How does a small helical protein hold on to a surface that is oily in some places and polar in others? This site on a GIY-YIG nuclease family protein from the Bacteroidota/Chlorobiota group mixes aromatic and aliphatic side chains with charged groups and loops. A binder has to cover the oily parts without stranding polar atoms that give up their water.

The target sequence: MTNIEYLQDFIGTAIKHLEEVRTNGVKKEISFTINCSDLEDFNYVDIRQSAKFKSIFDQLISASGPSLYWFEIVSETDTKKVIEALNNYKASERPKATPALKSNINYNSKVLYVGKVKGTFWGRLIQHLGFFKVNATQGLQLFYWAKDLSIELKVNVLEFDNNMADIMPIIEYAFAKRLQPLIGKHK

The starting binder, a 91-residue minibinder: DDVDSLFAFSDNPKFEAQLNAAIQTGDADDIQAFMSELIDQKFGSGVTAKTIKKALKKFLKSKSPKSLFYMSSKEFQKKFRKSYKKYLKKQ

Computed backbone of the complex, before any changes:
């Protein structure tokens, strides 16, 4: 197969999968709310036994496929204070890696973050909440800087069929462009 | 055996909680990364550490993300030890 023939085959396959989503929608939609004041240090607290989070994770375990997700601030929160708190954490003595900030943040946005996974969103969610395993992990680490801000987040999850896994970056880019998240670079 | 020695270090309550947290991700790569750090701390960067890491990779590939999410640290240790013994027989 030539490289041009490969490109054409890849494009044809992508069109088929995109048309299935356009016609039938996503495989699953899940949303739930998290109060950042409820966060615990999940590096030492088993979230599976947390009264505040157990039902959320029981729901998420059913959606193991490729997923697009975004966090919306639904509390009354000064977005400049949110970014200030994250910057303070980034400048602290021993921060874990967190997503980069754009130079031109849209502070009118109510969307904190947009992301994707090829599968097992619940594992990525635990990292966003404050679990880390290595310094290279770039979860939001909300426990360490957002717990005291009294932020309430609505988390939205769209699960796709497994055939969409390689297309997810395009979907994420489109949603990041539309939603203008406060945190993260999506170029 | 070497896996028993690996988890003997985990009588620290903080290690067991961290292992539970890693298992909860259901992500084989995340669990591998966490456990590789522990393996390196115990055995260094020699043949023993490499063998345990390879066995761990095979073990994790045999488990679904959902089954990992519901697995306790004790169950993980027991099942991995059994898998590791089988891995060594095939060497």
């Amino acid at each position: 197969m030539t490289n041009i023939e490969y490109l054409q085959d890849f494009i044809g396959t992508a069109i088929k999968h995109l048309e299935e989503v356009r016609t039938n929608g996503v495989k699953k939609e899940i949303s739930f709310t998290i109060n950042c004041s409820d966060l615990e240090d999940f590096n030492y607290v088993d979230i599976r036994q947390s009264a505040k989070f157990k039902s959320i994770f029981d729901q998420l375990i059913s959606a193991s496929g490729p997923s697009l997700y975004w966090f919306e601030i639904v509390s009354e929160t000064d977005t400049k204070k949110v970014i200030e708190a994250l910057n303070n954490y980034k400048a602290s003595e021993r921060p874990k890696a967190t997503p980069a900030l754009k130079s031109n943040i849209n502070y009118n946005s109510k969307v904190l973050y947009v992301g994707k996974v090829k599968g097992t969103f619940w594992g990525r969610l635990i990292q966003h909440l404050g679990f880390f395993k290595v310094n290279a992990t770039q979860g939001l680490q909300l426990f360490y800087w957002a717990k005291d801000l009294s932020i309430e987040l609505k988390v939205n999850v769209l699960e796709f069929d497994n055939n969409m896994a390689d297309i997810m970056p395009i979907i994420e880019y489109a949603f990041a462009k539309r939603l203008q998240p406060l945190i993260g670079k999506h170029k | 055996d070497d896996v028993d020695s690996l988890f003997a270090f985990s009588d620290n309550p903080k290690f067991e909680a961290q292992l539970n947290a890693a298992i909860q991700t259901g992500d084989a790569d995340d669990i591998q990364a966490f456990m590789s750090e522990l393996i390196d701390q115990k055995f260094g960067s020699g043949v023993t550490a490499k063998t345990i890491k390879k066995a761990l990779k095979k073990f994790l590939k045999s488990k679904s993300p959902k089954s990992l999410f519901y697995m306790s640290s004790k169950e993980f240790q027991k099942k991995f030890r059994k898998s590791y013994k089988k891995y060594l027989k095939k060497q």

All structures and binding outcomes here are computed, not measured. Each variant is made from the best design so far, the current lead, and compared with it.

## Positions 24 and 70

With asparagine in place of Gln24 and aspartate in place of Tyr70, predicted association with the target is strongly disfavored relative to the starting binder.

Gln24, in the binder's second helix, lies against the target's Arg48 and makes a backbone hydrogen bond with its Trp122. Tyr70, in the fifth helix, grazes target residues Arg48, Asp58 and Ile61. The variant has no reliable pose. Aspartate might repel Asp58, but either mutation could be responsible.

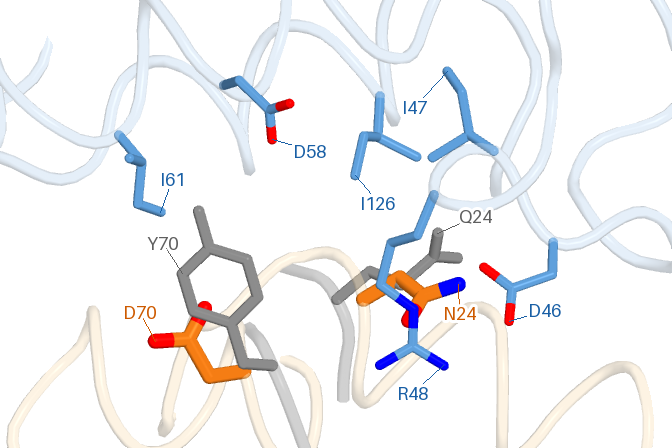
Asparagine at 24 and aspartate at 70, overlaid on the earlier pose near target Arg48, Asp58 and Ile61, with old side chains gray, new ones orange and target residues blue. In every panel, a dashed line is a polar contact in that particular model; the text follows the consensus of the predictions, so the two can differ.

## Positions 68 and 69

Glutamine in place of Leu68, together with valine in place of Phe69, shifts predicted binding sharply for the worse.

In the fifth helix, Leu68 only brushes the target's Arg48, while Phe69 nestles among its Arg48, Phe57, Ile61 and Trp122. No convincing complex emerges. Losing that ring is the likelier cause, though the pair cannot be separated.

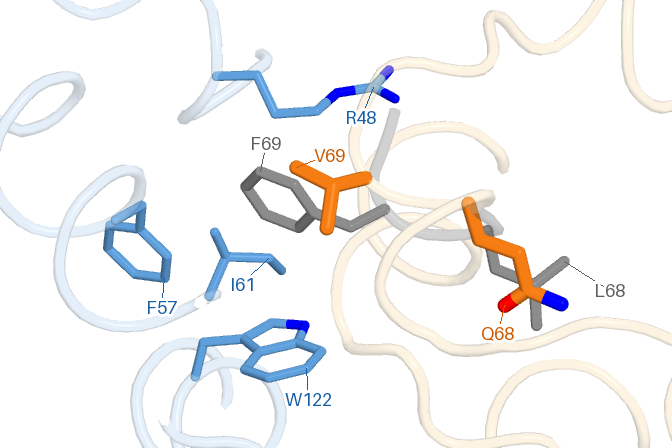
Glutamine at 68 and valine at 69, overlaid on the earlier pose beside target Arg48, Phe57, Ile61 and Trp122.

## Position 14

Given glutamate in place of Lys14, the binder is expected to bind worse.

Lys14, in the second helix, rests on the target's Tyr44, a ring that can suit both lysine's hydrocarbon stem and its positive tip. With the charge reversed the pose becomes uncertain, so the contacts cannot show why.

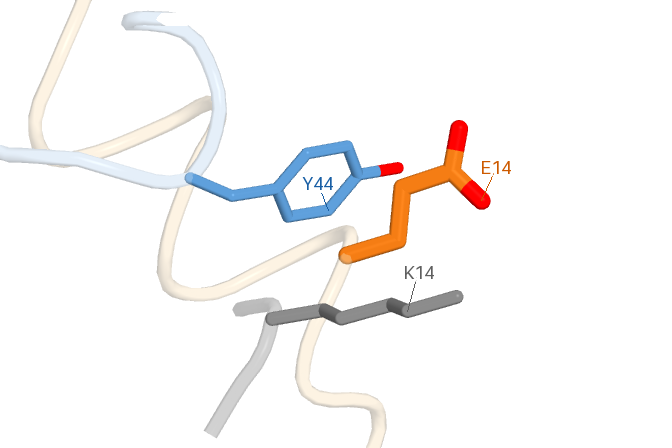
Glutamate in place of Lys14, next to target Tyr44.

## Positions 24 and 30

For the binder carrying alanine in place of Gln24 and histidine in place of Asp30, predicted association is strongly favored. This variant becomes the current lead.

Ala24 keeps the contact with target Arg48 and the backbone bond to Trp122, so neither needs glutamine's amide. His30, in the third helix, hydrogen-bonds to target Gln127 as aspartate did, and the binder's Asn20 newly meets target Asp46. A small, helix-friendly alanine may let the helix settle closer, but the gain belongs to the pair.

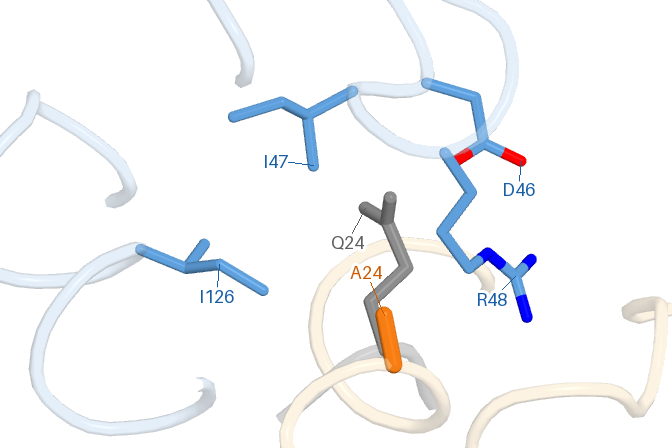
Alanine in place of Gln24, among target Asp46, Ile47, Arg48 and Ile126.

## Position 69

Tyrosine in place of Phe69 leaves predicted binding about where it was, and the lead stands.

The new ring has the same target neighbors and keeps the backbone hydrogen bond to Arg48, so the hydroxyl seems merely tolerated. Added contacts from binder Gln18 to target Tyr44 and from binder Ala33 to target Val134 bring no evident benefit.

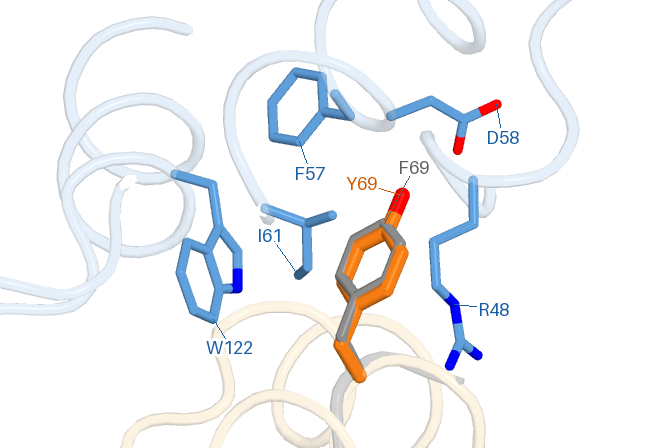
Tyrosine in place of Phe69, with target Arg48, Phe57, Asp58, Ile61 and Trp122.

## Position 22

If the binder is given serine in place of Ala22, it will likely bind no differently, according to the prediction.

Both residues only skim the target's Phe131 from the second helix. A small polar group apparently costs little at this fringe.

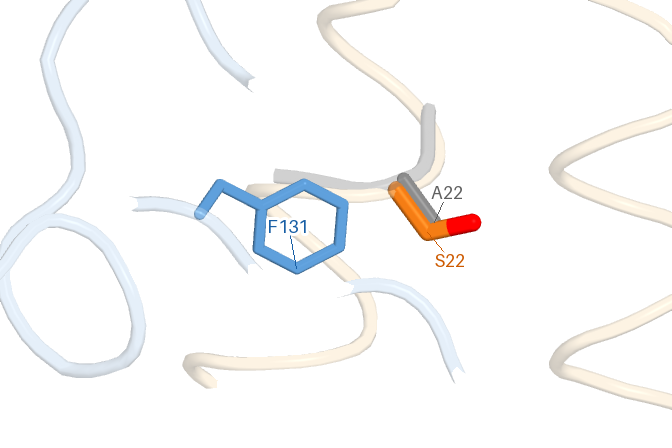
Serine in place of Ala22, near target Phe131.

## Position 22 again

With isoleucine in place of Ala22, computed association is on par with the current lead, which stays.

The larger side chain does settle against target Phe131, and binder Gln18 picks up target Tyr44. Extra hydrophobic contact, it seems, need not pay at the edge of an interface.

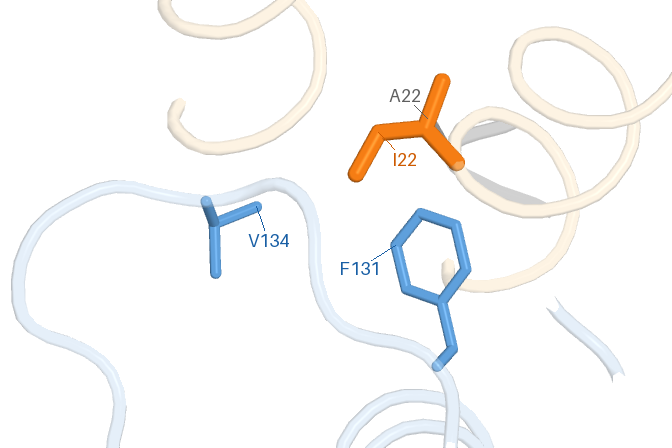
Isoleucine in place of Ala22, near target Phe131 and Val134.

## Positions 14 and 24

Asparagine in place of Lys14, combined with arginine in place of Ala24, moves predicted binding far in the unfavorable direction.

The mutations alter the binder's contact with target Tyr44 and its seat against Arg48 and Trp122. No dependable pose remains, and this variant alone cannot apportion the loss.

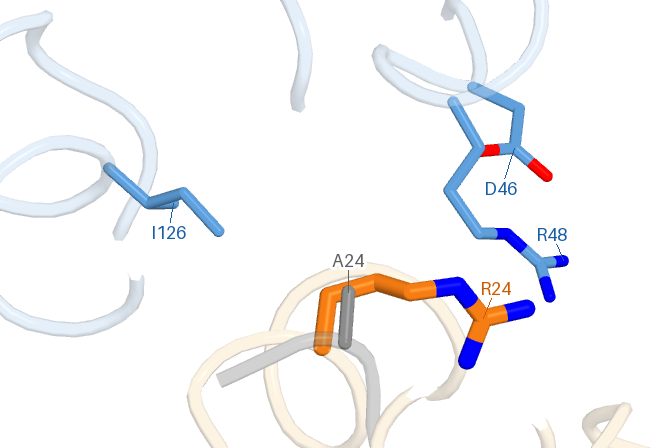
Arginine in place of Ala24, near target Asp46, Arg48 and Ile126.

## Position 24

Given only arginine in place of Ala24, the binder is expected to bind much worse.

The pose is again unresolved, so this mutation suffices without the one at 14. Arginine probably crowds a close approach to the target while bringing a positive charge up to its Arg48.

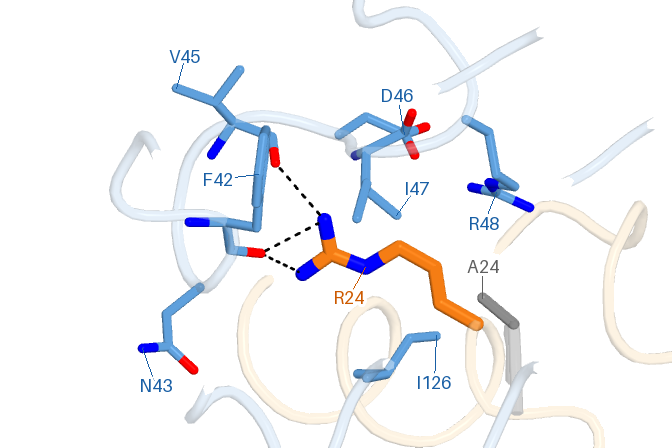
Arginine in place of Ala24, with target Phe42, Asp46, Ile47, Arg48 and Ile126.

## Position 21

For the binder carrying threonine in place of Ala21, predicted association is favored, and the variant takes over as the current lead.

Ala21, in the second helix, leans on the target's Phe131. Threonine instead hydrogen-bonds to the backbone of target Phe42, and its short reach to that loop plausibly fixes the helix in position. Nearby, binder Gln18 gains target Asn43, while binder Thr25 trades target Gly123 for Ile126.

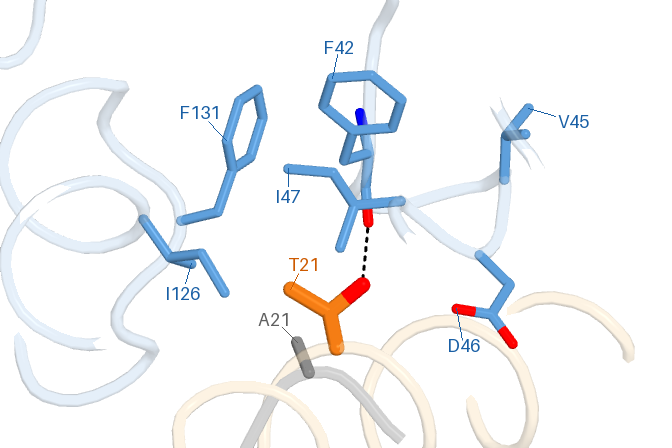
Threonine in place of Ala21, among target Phe42, Val45, Ile126 and Phe131.

## Position 69 revisited

Leucine in place of Phe69 shifts predicted binding steeply downward.

The variant finds no trustworthy pose. Leucine is hydrophobic too, but it presumably cannot reproduce the broad, flat face that phenylalanine offers the target's Arg48, Phe57, Ile61 and Trp122.

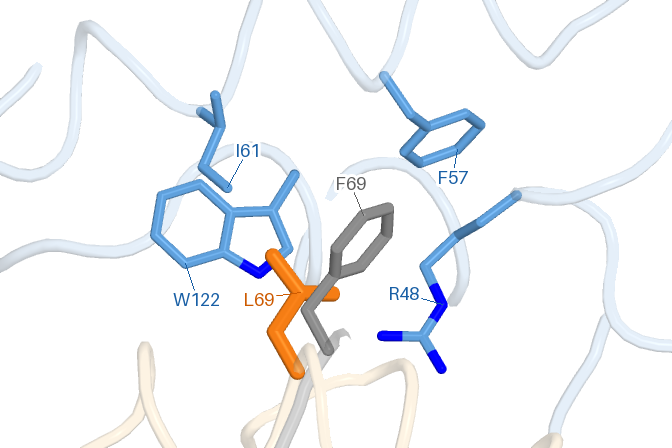
Leucine in place of Phe69, with target Arg48, Phe57, Ile61 and Trp122.

## Positions 27 and 69

With phenylalanine in place of Asp27 and tyrosine in place of Phe69, the binder is predicted to bind much as before. Neither is carried forward.

Tyr69 again preserves the ring's contacts. In a binder loop, Asp27 touches target Phe132, whereas Phe27 spreads over target Thr120, Gly123, Arg124 and Gln127. Binder Thr25 loses its backbone bond to target Trp122, and binder Ala17 leaves target Val45, so gains and losses may cancel.

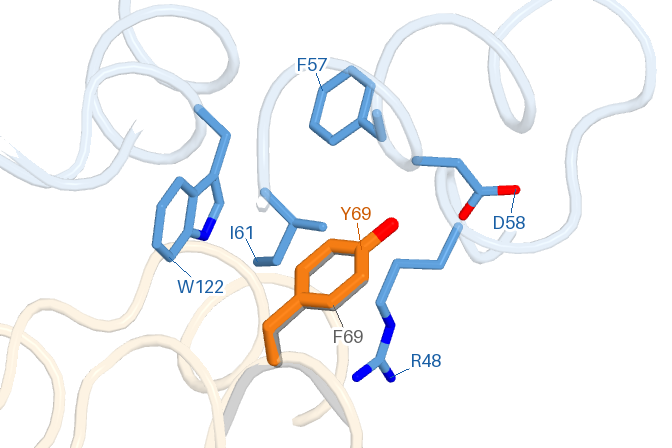
Tyrosine in place of Phe69, surrounded by target Arg48, Phe57, Asp58, Ile61 and Trp122.

## Position 14 revisited

With glutamate in place of Lys14, now in the lead containing Thr21, Ala24 and His30, modelled association is on par with that lead, which is retained.

Glutamate lies on target Tyr44 as lysine does, so this contact needs no positive charge. The same mutation was unfavorable in the starting binder, and perhaps better anchoring elsewhere now absorbs it.

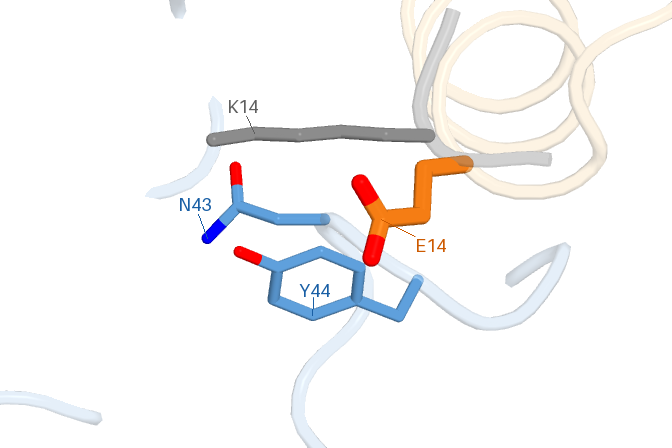
Glutamate in place of Lys14, beside target Asn43 and Tyr44.

## Position 47

Alanine in place of the binder's Val47 leaves predicted binding essentially unchanged.

This position in the fourth helix has no lasting contact with the target in either form. Binder Ala17 slips off target Val45, with no apparent penalty.

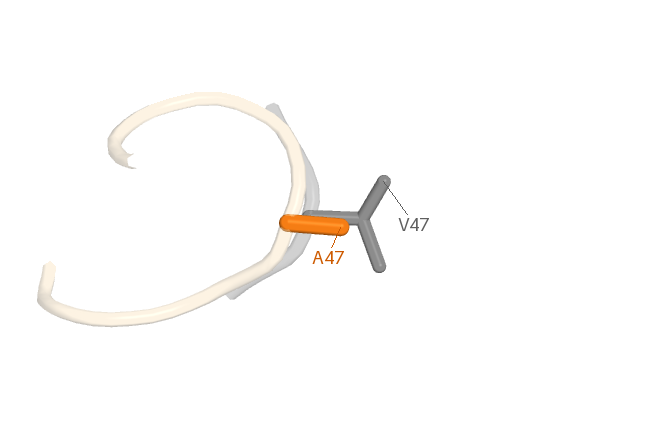
Alanine in place of Val47, with no target residue close enough to draw.

## Position 18

If given leucine in place of Gln18, the binder is expected to bind worse.

Both side chains reach from the second helix to the target's Asn43, a polar neighbor that may prefer an amide. Binder Ala17 loses target Val45, yet Thr21, Thr25 and His30 gain contacts with target Phe131, Gly123 and Gln127, respectively. The contacts alone don't account for the decline.

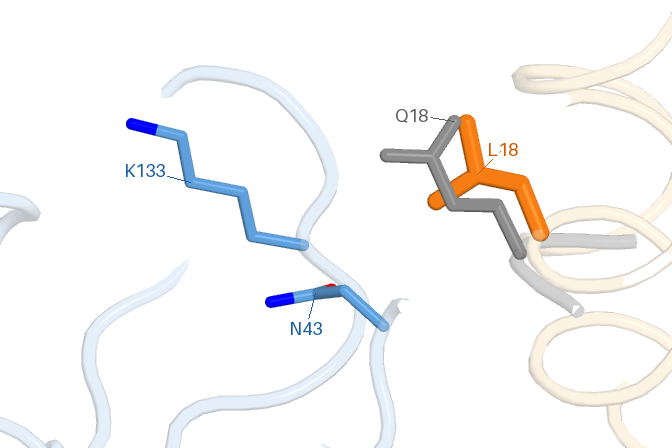
Leucine in place of Gln18, near target Asn43 and Lys133.

## Another side chain at 69

For the binder carrying isoleucine in place of Phe69, predicted association is heavily disfavored.

As with leucine, no well-defined complex forms. Phenylalanine and tyrosine both sit against target Arg48, Phe57, Ile61 and Trp122, which suggests this pocket wants a ring's size and shape as well as its oiliness.

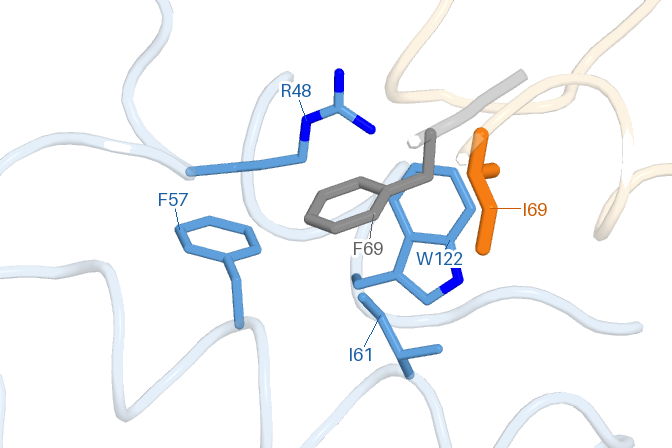
Isoleucine in place of Phe69, facing target Arg48, Phe57, Ile61 and Trp122.

## Positions 17 and 68

Glycine in place of Ala17, with isoleucine in place of Leu68, leaves computed binding about level, so the lead is kept.

Ala17's methyl group rests on target Tyr44 and Val45, while glycine only skims that loop. A new backbone-to-backbone hydrogen bond between binder Gln18 and target Asn43 may compensate. Ile68, like leucine, hardly reaches target Arg48.

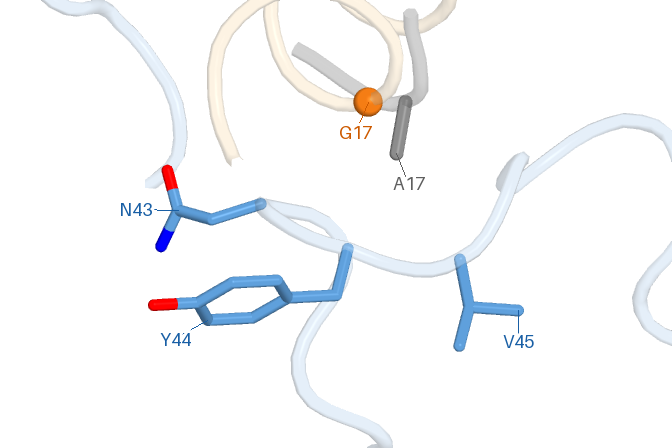
Glycine in place of Ala17, next to target Asn43, Tyr44 and Val45.

## What this target wants

The best design overall carries Thr21, Ala24 and His30, and is predicted to bind far better than the starting binder, with a confidently modelled interface.

Its sequence: DDVDSLFAFSDNPKFEAQLNTAIATGDADHIQAFMSELIDQKFGSGVTAKTIKKALKKFLKSKSPKSLFYMSSKEFQKKFRKSYKKYLKKQ

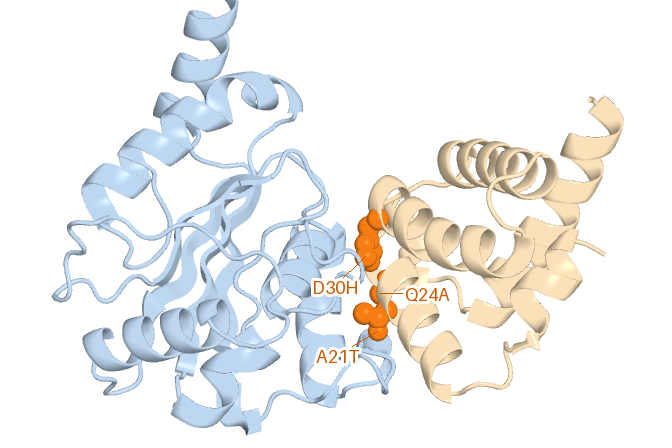
The whole final complex, with the target pale blue, the binder pale orange and side chains that differ from the start as orange spheres.

The predictions favor a binder that grips the target's Arg48 and Trp122 with its second and fifth helices. Position 69 needs an aromatic ring, phenylalanine or tyrosine, against those residues and target Phe57 and Ile61. Binder Asn20 and the backbone at 69 and 71 hydrogen-bond to Arg48, while 24 and 25 make backbone bonds with Trp122.

Along the second helix, the models prefer threonine at 21, bonded to the backbone of target Phe42, and glutamine over leucine at 18. Alanine at 24 is favored in company with histidine at 30, which in the final complex lies against target Phe132 and Lys133.

The predictions argue against aliphatic side chains at 69 and arginine at 24, and suggest caution with glutamate at 14, whose effect depends on the rest of the binder. Positions 22 and 47 accept the changes tried but show no predicted gain.